A binder for this site on the Panacea domain-containing protein of Campylobacter sp. had to cover aromatic and aliphatic side chains spread over several helices and a C-terminal tail, while accommodating the charged and amide groups among them. All structures and binding outcomes described here were computed, and none was measured in an assay.

Target sequence: MKAIDVARYFLLVASSLEAGDTISNLKMQKMLYYAQGWHFAHFNTPLFDDEIEAWKHGPVVRQVYNEFKKYGRDAISFDELDSFDKNTINSDEQEFITFVFKRLSRISAWELAELTHKEPPYKDNFVEAMNNNIPKDEIKNYFCTKLNEQIIKQKEILLNGTW

Starting minibinder, 68 residues: MSNEEKLLKFLQRYSPEEVTTYIFSGYVERTKGKKEKSEKEVRKIAVELLEEFLSKNPQARLLFLFSQ

Structure prediction before any mutation:
């Protein structure tokens, strides 16, 4: 699917929650990056076809960034939903995107950006003053490997960890 | 402290909250009305419950990515 449709679904979920959950353009880009990686780890397929680039402040989907750059640092307006048809997104993907939003919504955009700087997909591809693509294979490999490693670690801790 | 109490504290220290809740409540239900299990038996039951949780909740595997 297109990353812009994923982004609009994130906005729909945020608009549906009380307390005025908001999403800046910076936070949207980090949520898209983790959504793509987590989709690879869980479904073994990409969530969206768009390329992710390594920019100074972390991974970016260029087309989505350009769509929302008019908001600067401010929250993306929910008016972006005025012509959005959520039914273009199947129920399994709606559920997945909702899960991702709920896990990431409480983390600041700056904390997410700092996490991405330490992770191989961004770290191995970032070059100052360049906007290199982060290859889908590197995103998939990192998140799949990390997921497997963490599950194995959890089982090892349960069996042999100090009580 | 009982092995049940040790399990809970251990899960709270090392596992995501959703995983802790599932494993501990499952442990309590499985051992209800039975003699206290040895530490080795408790650990085996905890791993079985983790595997059950991940089998029944495939998306929950993603909780382990977030905790890194």
């Amino acid at each position: 699917m297109k990353a812009i449709d994923v982004a609009r679904y994130f906005l729909l979920v945020a608009s549906s929650l009380e307390a005025g959950d908001t999403i800046s353009n910076l936070k949207m880009q980090k949520m898209l990056y983790y959504a793509q990686g987590w989709h690879f780890a869980h479904f073994n397929t990409p969530l969206f076809d768009d390329e992710i680039e390594a920019w100074k402040h972390g991974p970016v989907v260029r087309q989505v960034y350009n769509e929302f750059k008019k908001y600067g640092r401010d929250a993306i307006s929910f008016d972006e939903l005025d012509s959005f048809d959520k039914n273009t997104i199947n129920s399994d993907e709606q559920e997945f995107i909702t899960f991702v939003f709920k896990r990431l919504s409480r983390i600041s955009a700056w904390e997410l950006a700092e996490l991405t700087h330490k992770e191989p997909p961004y770290k191995d591809n970032f070059v100052e003053a360049m906007n290199n693509n982060i290859p889908k294979d590197e995103i998939k490999n990192y998140f799949c490997t990390k997921l497997n490693e963490q599950i194995i670690k959890q089982k090892e801790i349960l069996l042999n960890g100090t009580w | 402290m009982s092995n049940e109490e040790k399990l809970l504290k251990f899960l709270q220290r090392y596992s995501p909250e959703e995983v802790t809740t599932y494993i501990f409540s499952g442990y309590v239900e499985r051992t209800k009305g039975k003699k206290e299990k040895s530490e080795k038996e408790v650990r085996k039951i905890a791993v079985e419950l983790l595997e059950e949780f991940l089998s029944k909740n495939p998306q929950a595997r993603l909780l382990f990515l977030f905790s890194q």

In the starting model, binder helices 1 and 3 held the target's C-terminal region, out to W163, while helix 4 lay against target W38, H42, F99 and L147. Each variant was made from the current lead and compared with it.

The mutation L to F at position 50 replaced a helix 3 leucine that touched target Q154 and L158. It probably left the binder holding the target more tightly, according to the prediction, and was carried forward. The ring kept both contacts and added target I151 and K155, suggesting that it covered this helical face more fully.

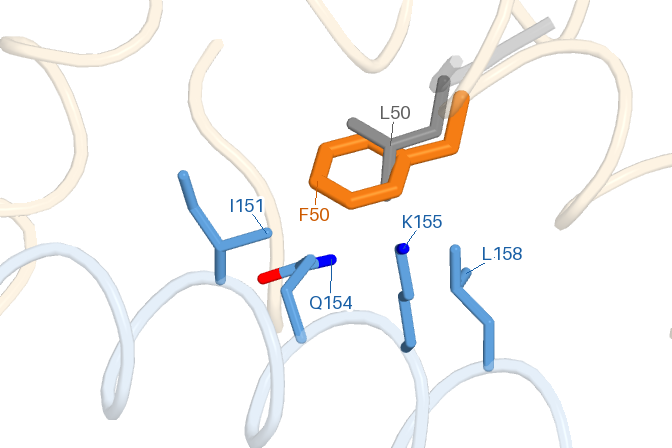
L to F at position 50, with the old side chain gray, the new one orange, and target I151, Q154, K155 and L158 blue. Each close-up shows one of several predicted models, with close polar atoms joined by dashes; the text follows the consensus of the predictions, so the two can differ.

N to M at position 3 altered a helix 1 residue resting against target W163. With methionine swapped in, the binder ended up with about the same predicted affinity, and the current lead stood. M3 met the same tryptophan, where extra hydrophobicity apparently added little.

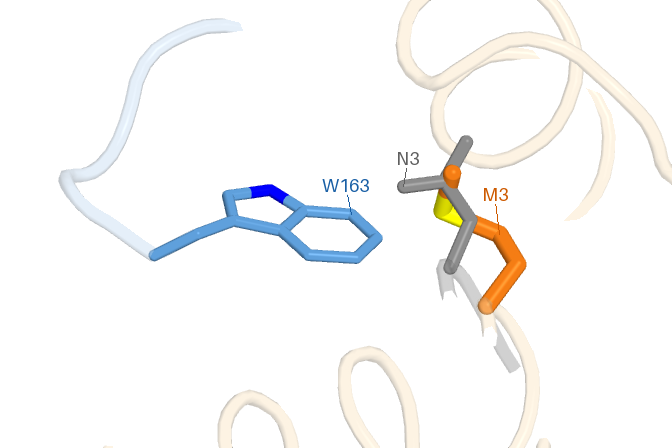
N to M at position 3 beside target W163, with the old binder laid onto the new pose.

In helix 4, Q to L at position 59 replaced a glutamine lying against target H42 and F99. This variant outperformed the current lead in predicted binding and succeeded it. Leucine retained those neighbours and also reached target E95 and F96, so a nonpolar side chain of this reach probably suited the largely aromatic patch.

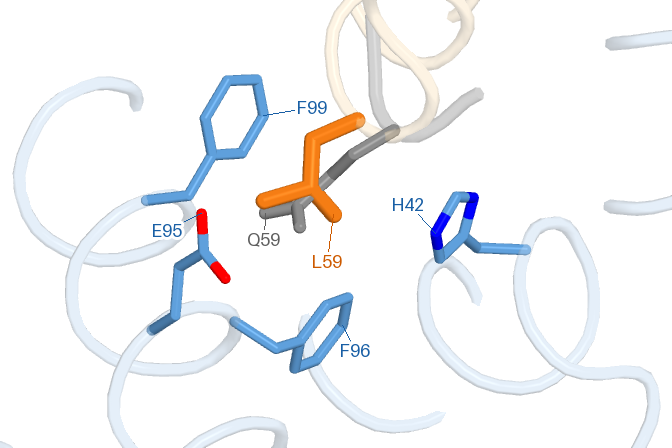
Q to L at position 59, with target H42, E95, F96 and F99.

One variant combined P to H at position 58, L to V at position 59 and L to M at position 62. The proline's backbone had hydrogen-bonded to target H42, and the leucines together had covered target W38, H42, E95, F96 and F99. Once these mutations were made, the modelled interaction was undermined, and they were dropped. H58 touched target F43 and lacked the hydrogen bond, V59 kept only target F99, and M62 lost target W38. Thinner aromatic coverage was a plausible cause, though no mutation was isolated.

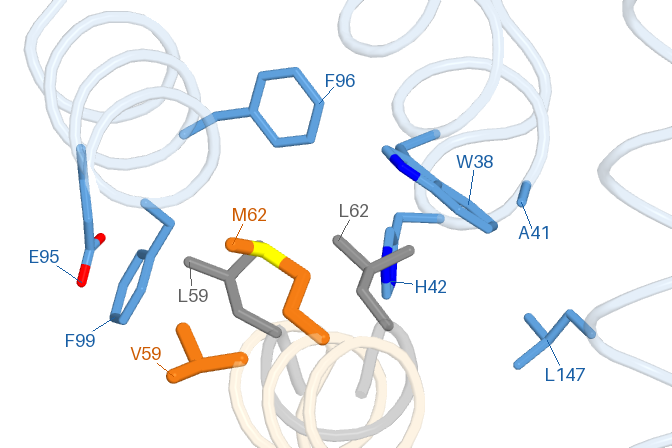
L to M at position 62 and L to V at position 59, with target W38, H42, F96 and F99.

Q to I at position 68 changed the binder's terminal residue, which only grazed target Q150 and K153. The variant behaved in the model as a binder equivalent to the current lead and was not kept. Isoleucine found no lasting contact, and so presumably had nothing to bury against.

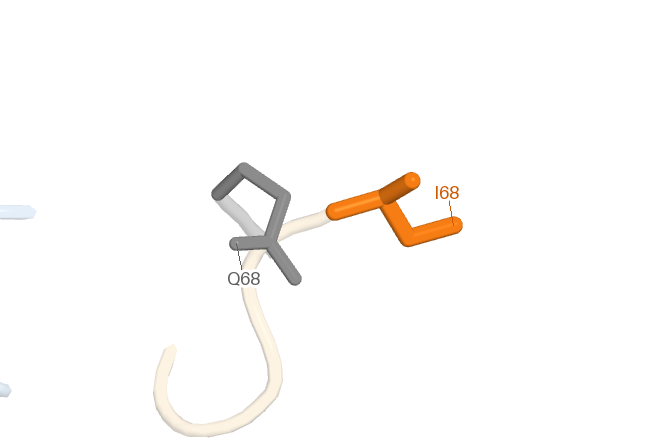
Q to I at position 68, with no target residue near enough to draw.

R to Y at position 61 replaced a helix 4 arginine that hydrogen-bonded to target H42 and touched target L147. Predicted affinity after this mutation was reduced, and arginine stayed. Tyrosine lay against target H42, L147 and I151 without the hydrogen bond, suggesting that added nonpolar contact did not compensate for the polar interaction.

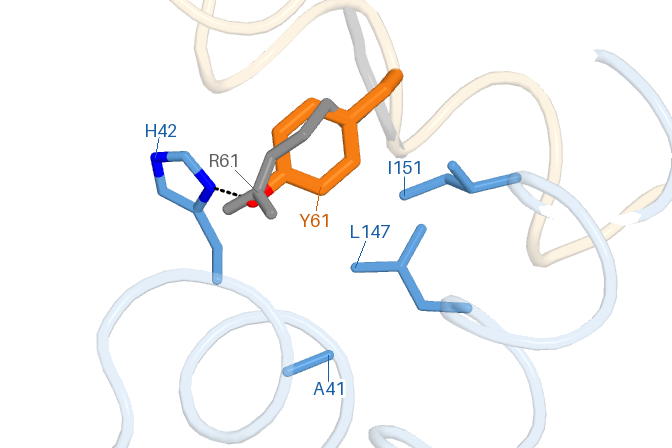
R to Y at position 61, with target A41, H42, L147 and I151.

Further along helix 4, L to Y at position 65 changed a leucine surrounded by target W38, F143, K146 and L147. The prediction was that this left the binder attached more tightly, and the variant became the current lead. Tyrosine gave up target L147, reached target Y34 and hydrogen-bonded to target E119, while binder R61 gained a hydrogen bond to target N148. A ring probably suited this aromatic pocket, with or without help from its hydroxyl.

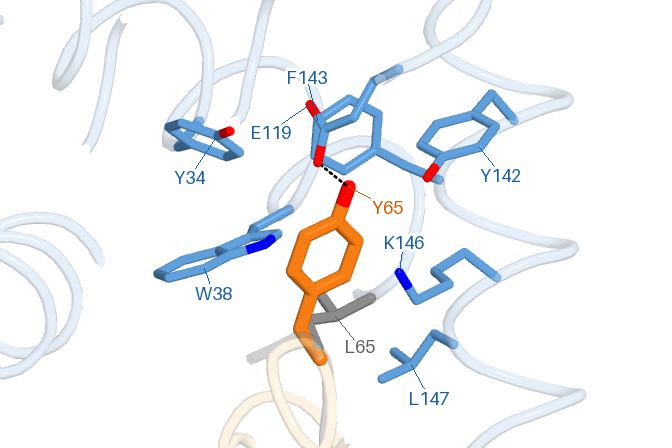
L to Y at position 65, with target Y34, W38, E119, F143 and K146.

F to L at position 10 shrank a helix 1 residue that spanned target I157, L158, G161, T162 and W163. With leucine in place, the design was expected to bind much like the current lead, which was retained. Leucine still touched target I157, L158 and W163, implying that the other contacts were dispensable.

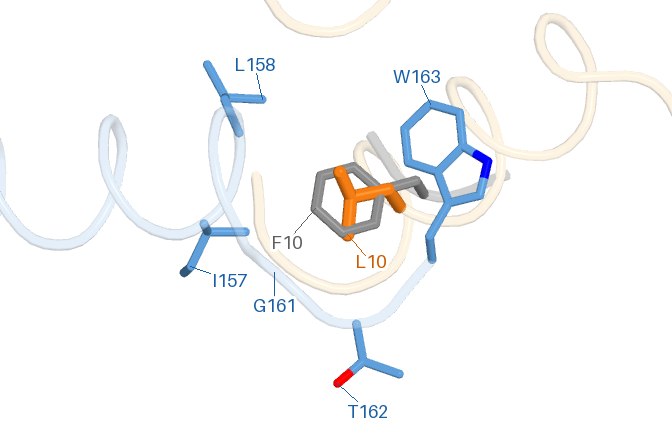
F to L at position 10, with target I157, L158, G161, T162 and W163.

L to I at position 62 moved the branch point of a side chain touching target W38 and F99. The variant's computed binding paralleled that of the current lead, and leucine stayed. Isoleucine met the same rings, which seemed to accept either shape.

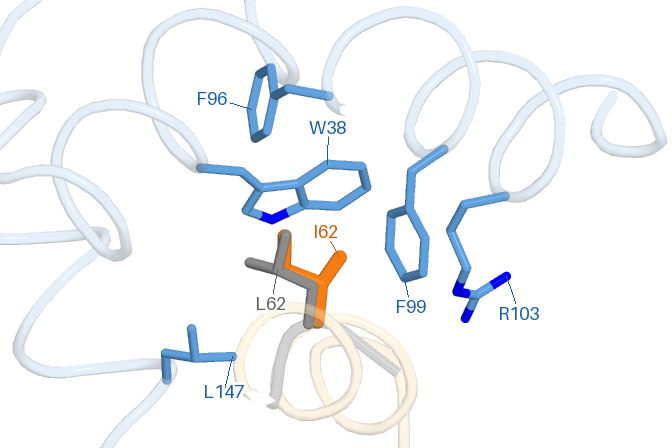
L to I at position 62, with target W38, F96 and F99.

F to T at position 10, V to L at position 42 and P to H at position 58 were introduced together. Binder F10 had covered target I157, L158 and the tail, V42 in helix 3 had touched target W163, and the P58 backbone had bonded to target H42. Once all were made, the predicted interaction was weakened, and none was kept. T10 retained only target W163, which L42 merely brushed, while H58 kept the backbone bond and added a hydrogen bond to target E95. Lost hydrophobic contact near the tail was a likely cause, although the mutations were not separated.

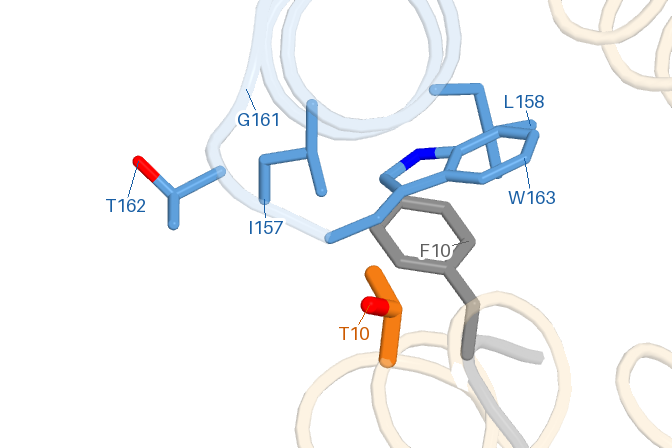
F to T at position 10, with target I157, L158 and W163.

In helix 2, I to W at position 23 enlarged a residue in marginal contact with target L158. The variant behaved as a compromised binder in the prediction and was discarded. Tryptophan made no stable target contact, binder K6 lost target W163, and binder F10 lost target I157 and L158. The bulk may have displaced helix 1.

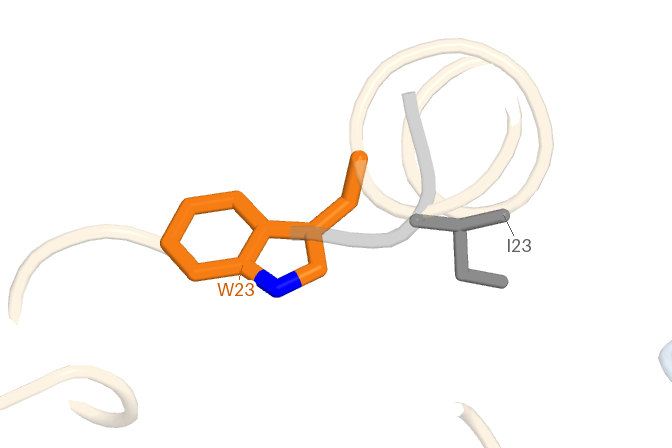
I to W at position 23, with the old binder laid onto the new pose and no target residue near enough to draw.

F to W at position 10 enlarged the ring lying across target I157, L158 and the tail. Computed affinity fell, and phenylalanine remained. Tryptophan touched target I157, L158 and W163, just as the tolerated leucine had, so those contacts did not explain the result. Binder Y14 lost target I157, possibly through crowding.

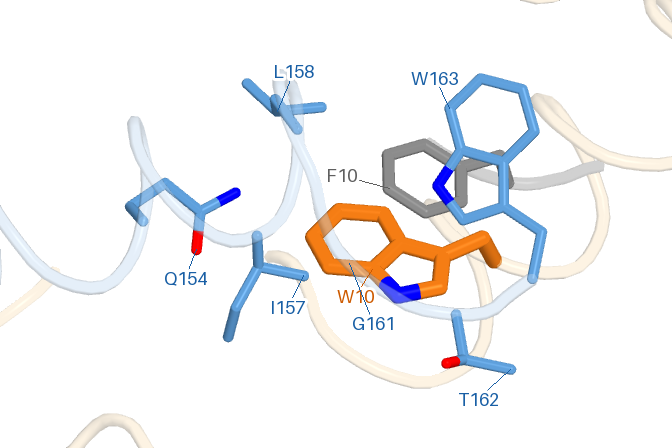
F to W at position 10, with target Q154, I157, L158 and W163.

Another variant joined R to M at position 13, V to W at position 47 and F to Q at position 50. Binder R13 had no persistent target partner, V47 had touched target L158 and L159, and F50 had covered target I151, Q154, K155 and L158. The combination was predicted to leave the binder holding far less tightly and was dropped. M13 remained free and W47 added target K155, but Q50 only skimmed the surface and the binder shifted on the target. Losing the ring, adding bulk nearby, or both may have disrupted the fit of helix 3.

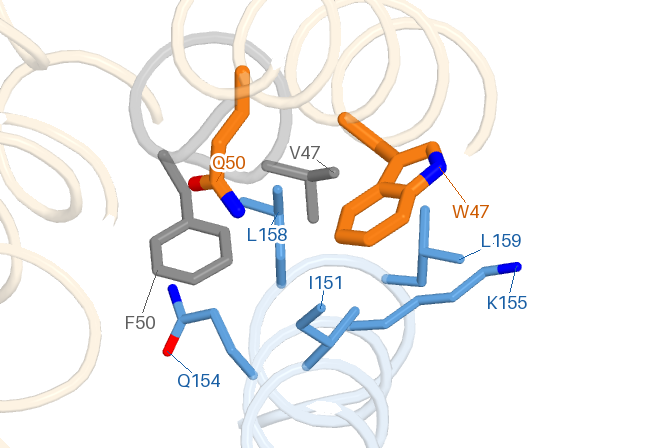
V to W at position 47 and F to Q at position 50, with target I151, Q154, K155, L158 and L159.

F to L at position 10 was then combined with S to M at position 15 and Y to F at position 65. Binder F10 had lain along the target's tail, loop residue S15 had hydrogen-bonded to target Q154, and Y65 to target E119. With these swapped in, the design ended up about level with the current lead in predicted binding and was not adopted. L10 touched target I157 and L158, M15 touched target Q154 and L158, and F65 occupied the aromatic pocket without the hydrogen bond. The ring thus seemed more important than the hydroxyl, unless another mutation masked a loss.

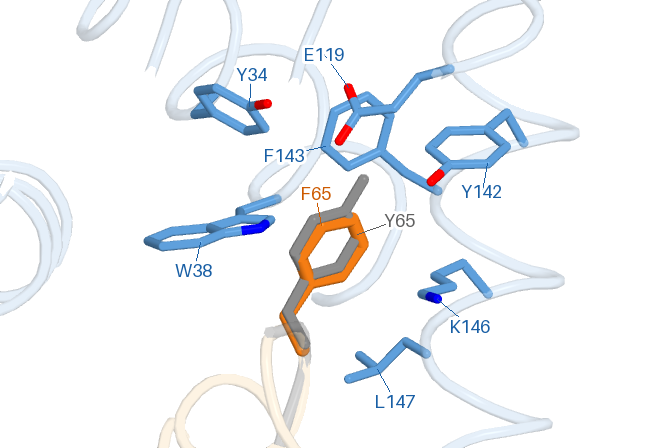
Y to F at position 65, with target Y34, W38, E119, Y142 and F143.

L to Q at position 59, R to Y at position 61 and Y to W at position 65 altered residues that had respectively covered the target's F96 patch, bonded to its N148 and bonded to its E119. In modelled binding, this variant greatly underperformed the current lead, which stood. Q59 lost target H42 and E95, both hydrogen bonds disappeared, and W65 missed target Y34. Glutamine at 59 and tyrosine at 61 had each been disfavored individually, so tryptophan's share was uncertain.

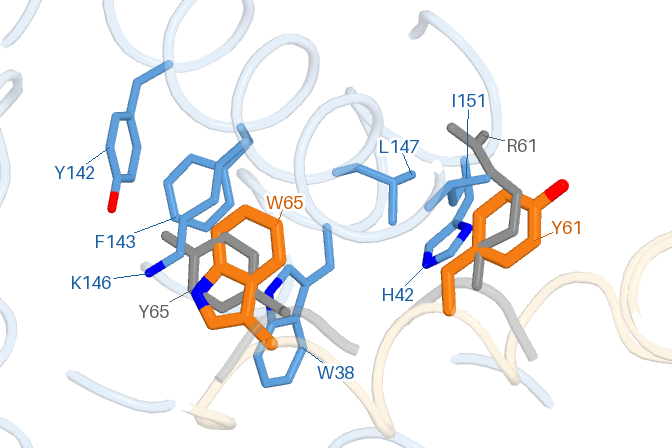
Y to W at position 65 and R to Y at position 61, with target W38, H42, F143, L147 and I151.

R to N at position 61 shortened the side chain that touched target L147 and I151 and bonded to target N148. Once it was made, the predicted interaction was severely undermined, and arginine was retained. Asparagine kept both nonpolar neighbours but not the hydrogen bond, suggesting that polarity without arginine's reach was insufficient.

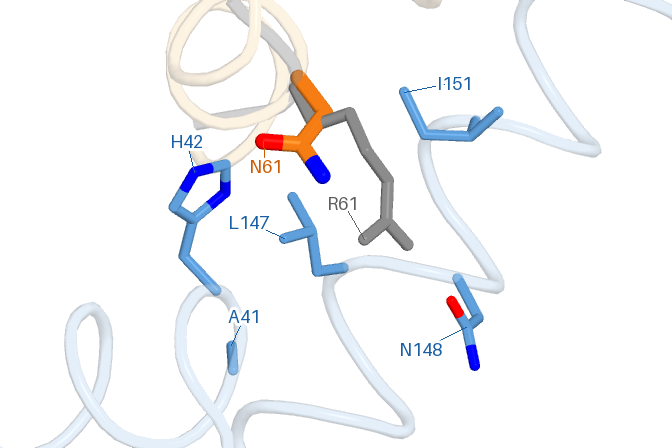
R to N at position 61, with target H42, L147, N148 and I151.

Y to R at position 14, S to M at position 15 and K to L at position 37 were made together. Binder Y14 in helix 1 had touched target I157, S15 had bonded to target Q154, and loop residue K37 had no regular target contact. Predicted affinity improved, and all three were kept. R14 still met target I157, M15 lay against target L158, and L37 stayed off the interface, while the binder's Y65 backbone gained a hydrogen bond to target Q150. Methionine's nonpolar contact may have helped, but it had also appeared in a neutral variant, and no single mutation could be credited.

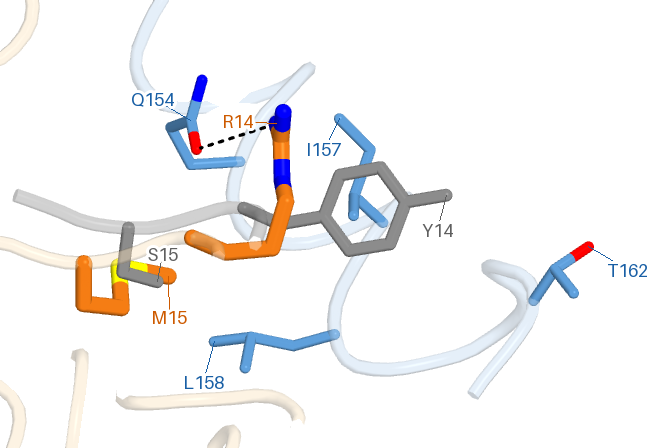
Y to R at position 14 and S to M at position 15, with target Q154, I157, L158 and T162.

This variant was the best overall, carrying R14, M15, L37, F50, L59 and Y65. Its predicted binding was far better than that of the starting design, and its interface was modelled with confidence.

Final sequence: MSNEEKLLKFLQRRMPEEVTTYIFSGYVERTKGKKELSEKEVRKIAVELFEEFLSKNPLARLLFYFSQ

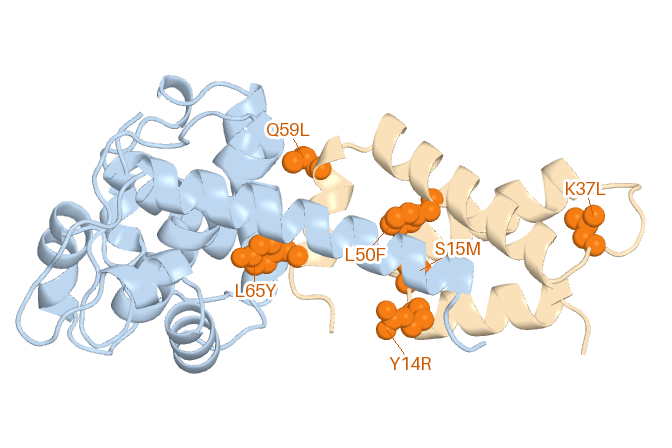
The final complex, with the target pale blue, the binder pale orange and side chains that differ from the start as orange spheres.

For this target, the predictions favored three anchors on the binder, each supported by a single mutation: phenylalanine at 50 against the target helix bearing Q154, K155 and L158; leucine at 59 against target H42, F96 and F99; and tyrosine at 65 among target Y34, W38 and F143, where phenylalanine might also serve. They favored arginine at 61, apparently because it could cross a nonpolar surface and still form a hydrogen bond. Binder position 10 accepted phenylalanine or leucine against target I157, L158 and W163, and position 62 accepted leucine or isoleucine against target W38 and F99. Binder R14, M15 and L37 were supported only as a set.

The predictions disfavored tryptophan at binder positions 10 and 23, tyrosine or asparagine at 61, and combinations that put threonine at 10, glutamine at 50, or valine or glutamine at 59. Added hydrophobicity at the binder's ends, at positions 3 and 68, brought no predicted gain.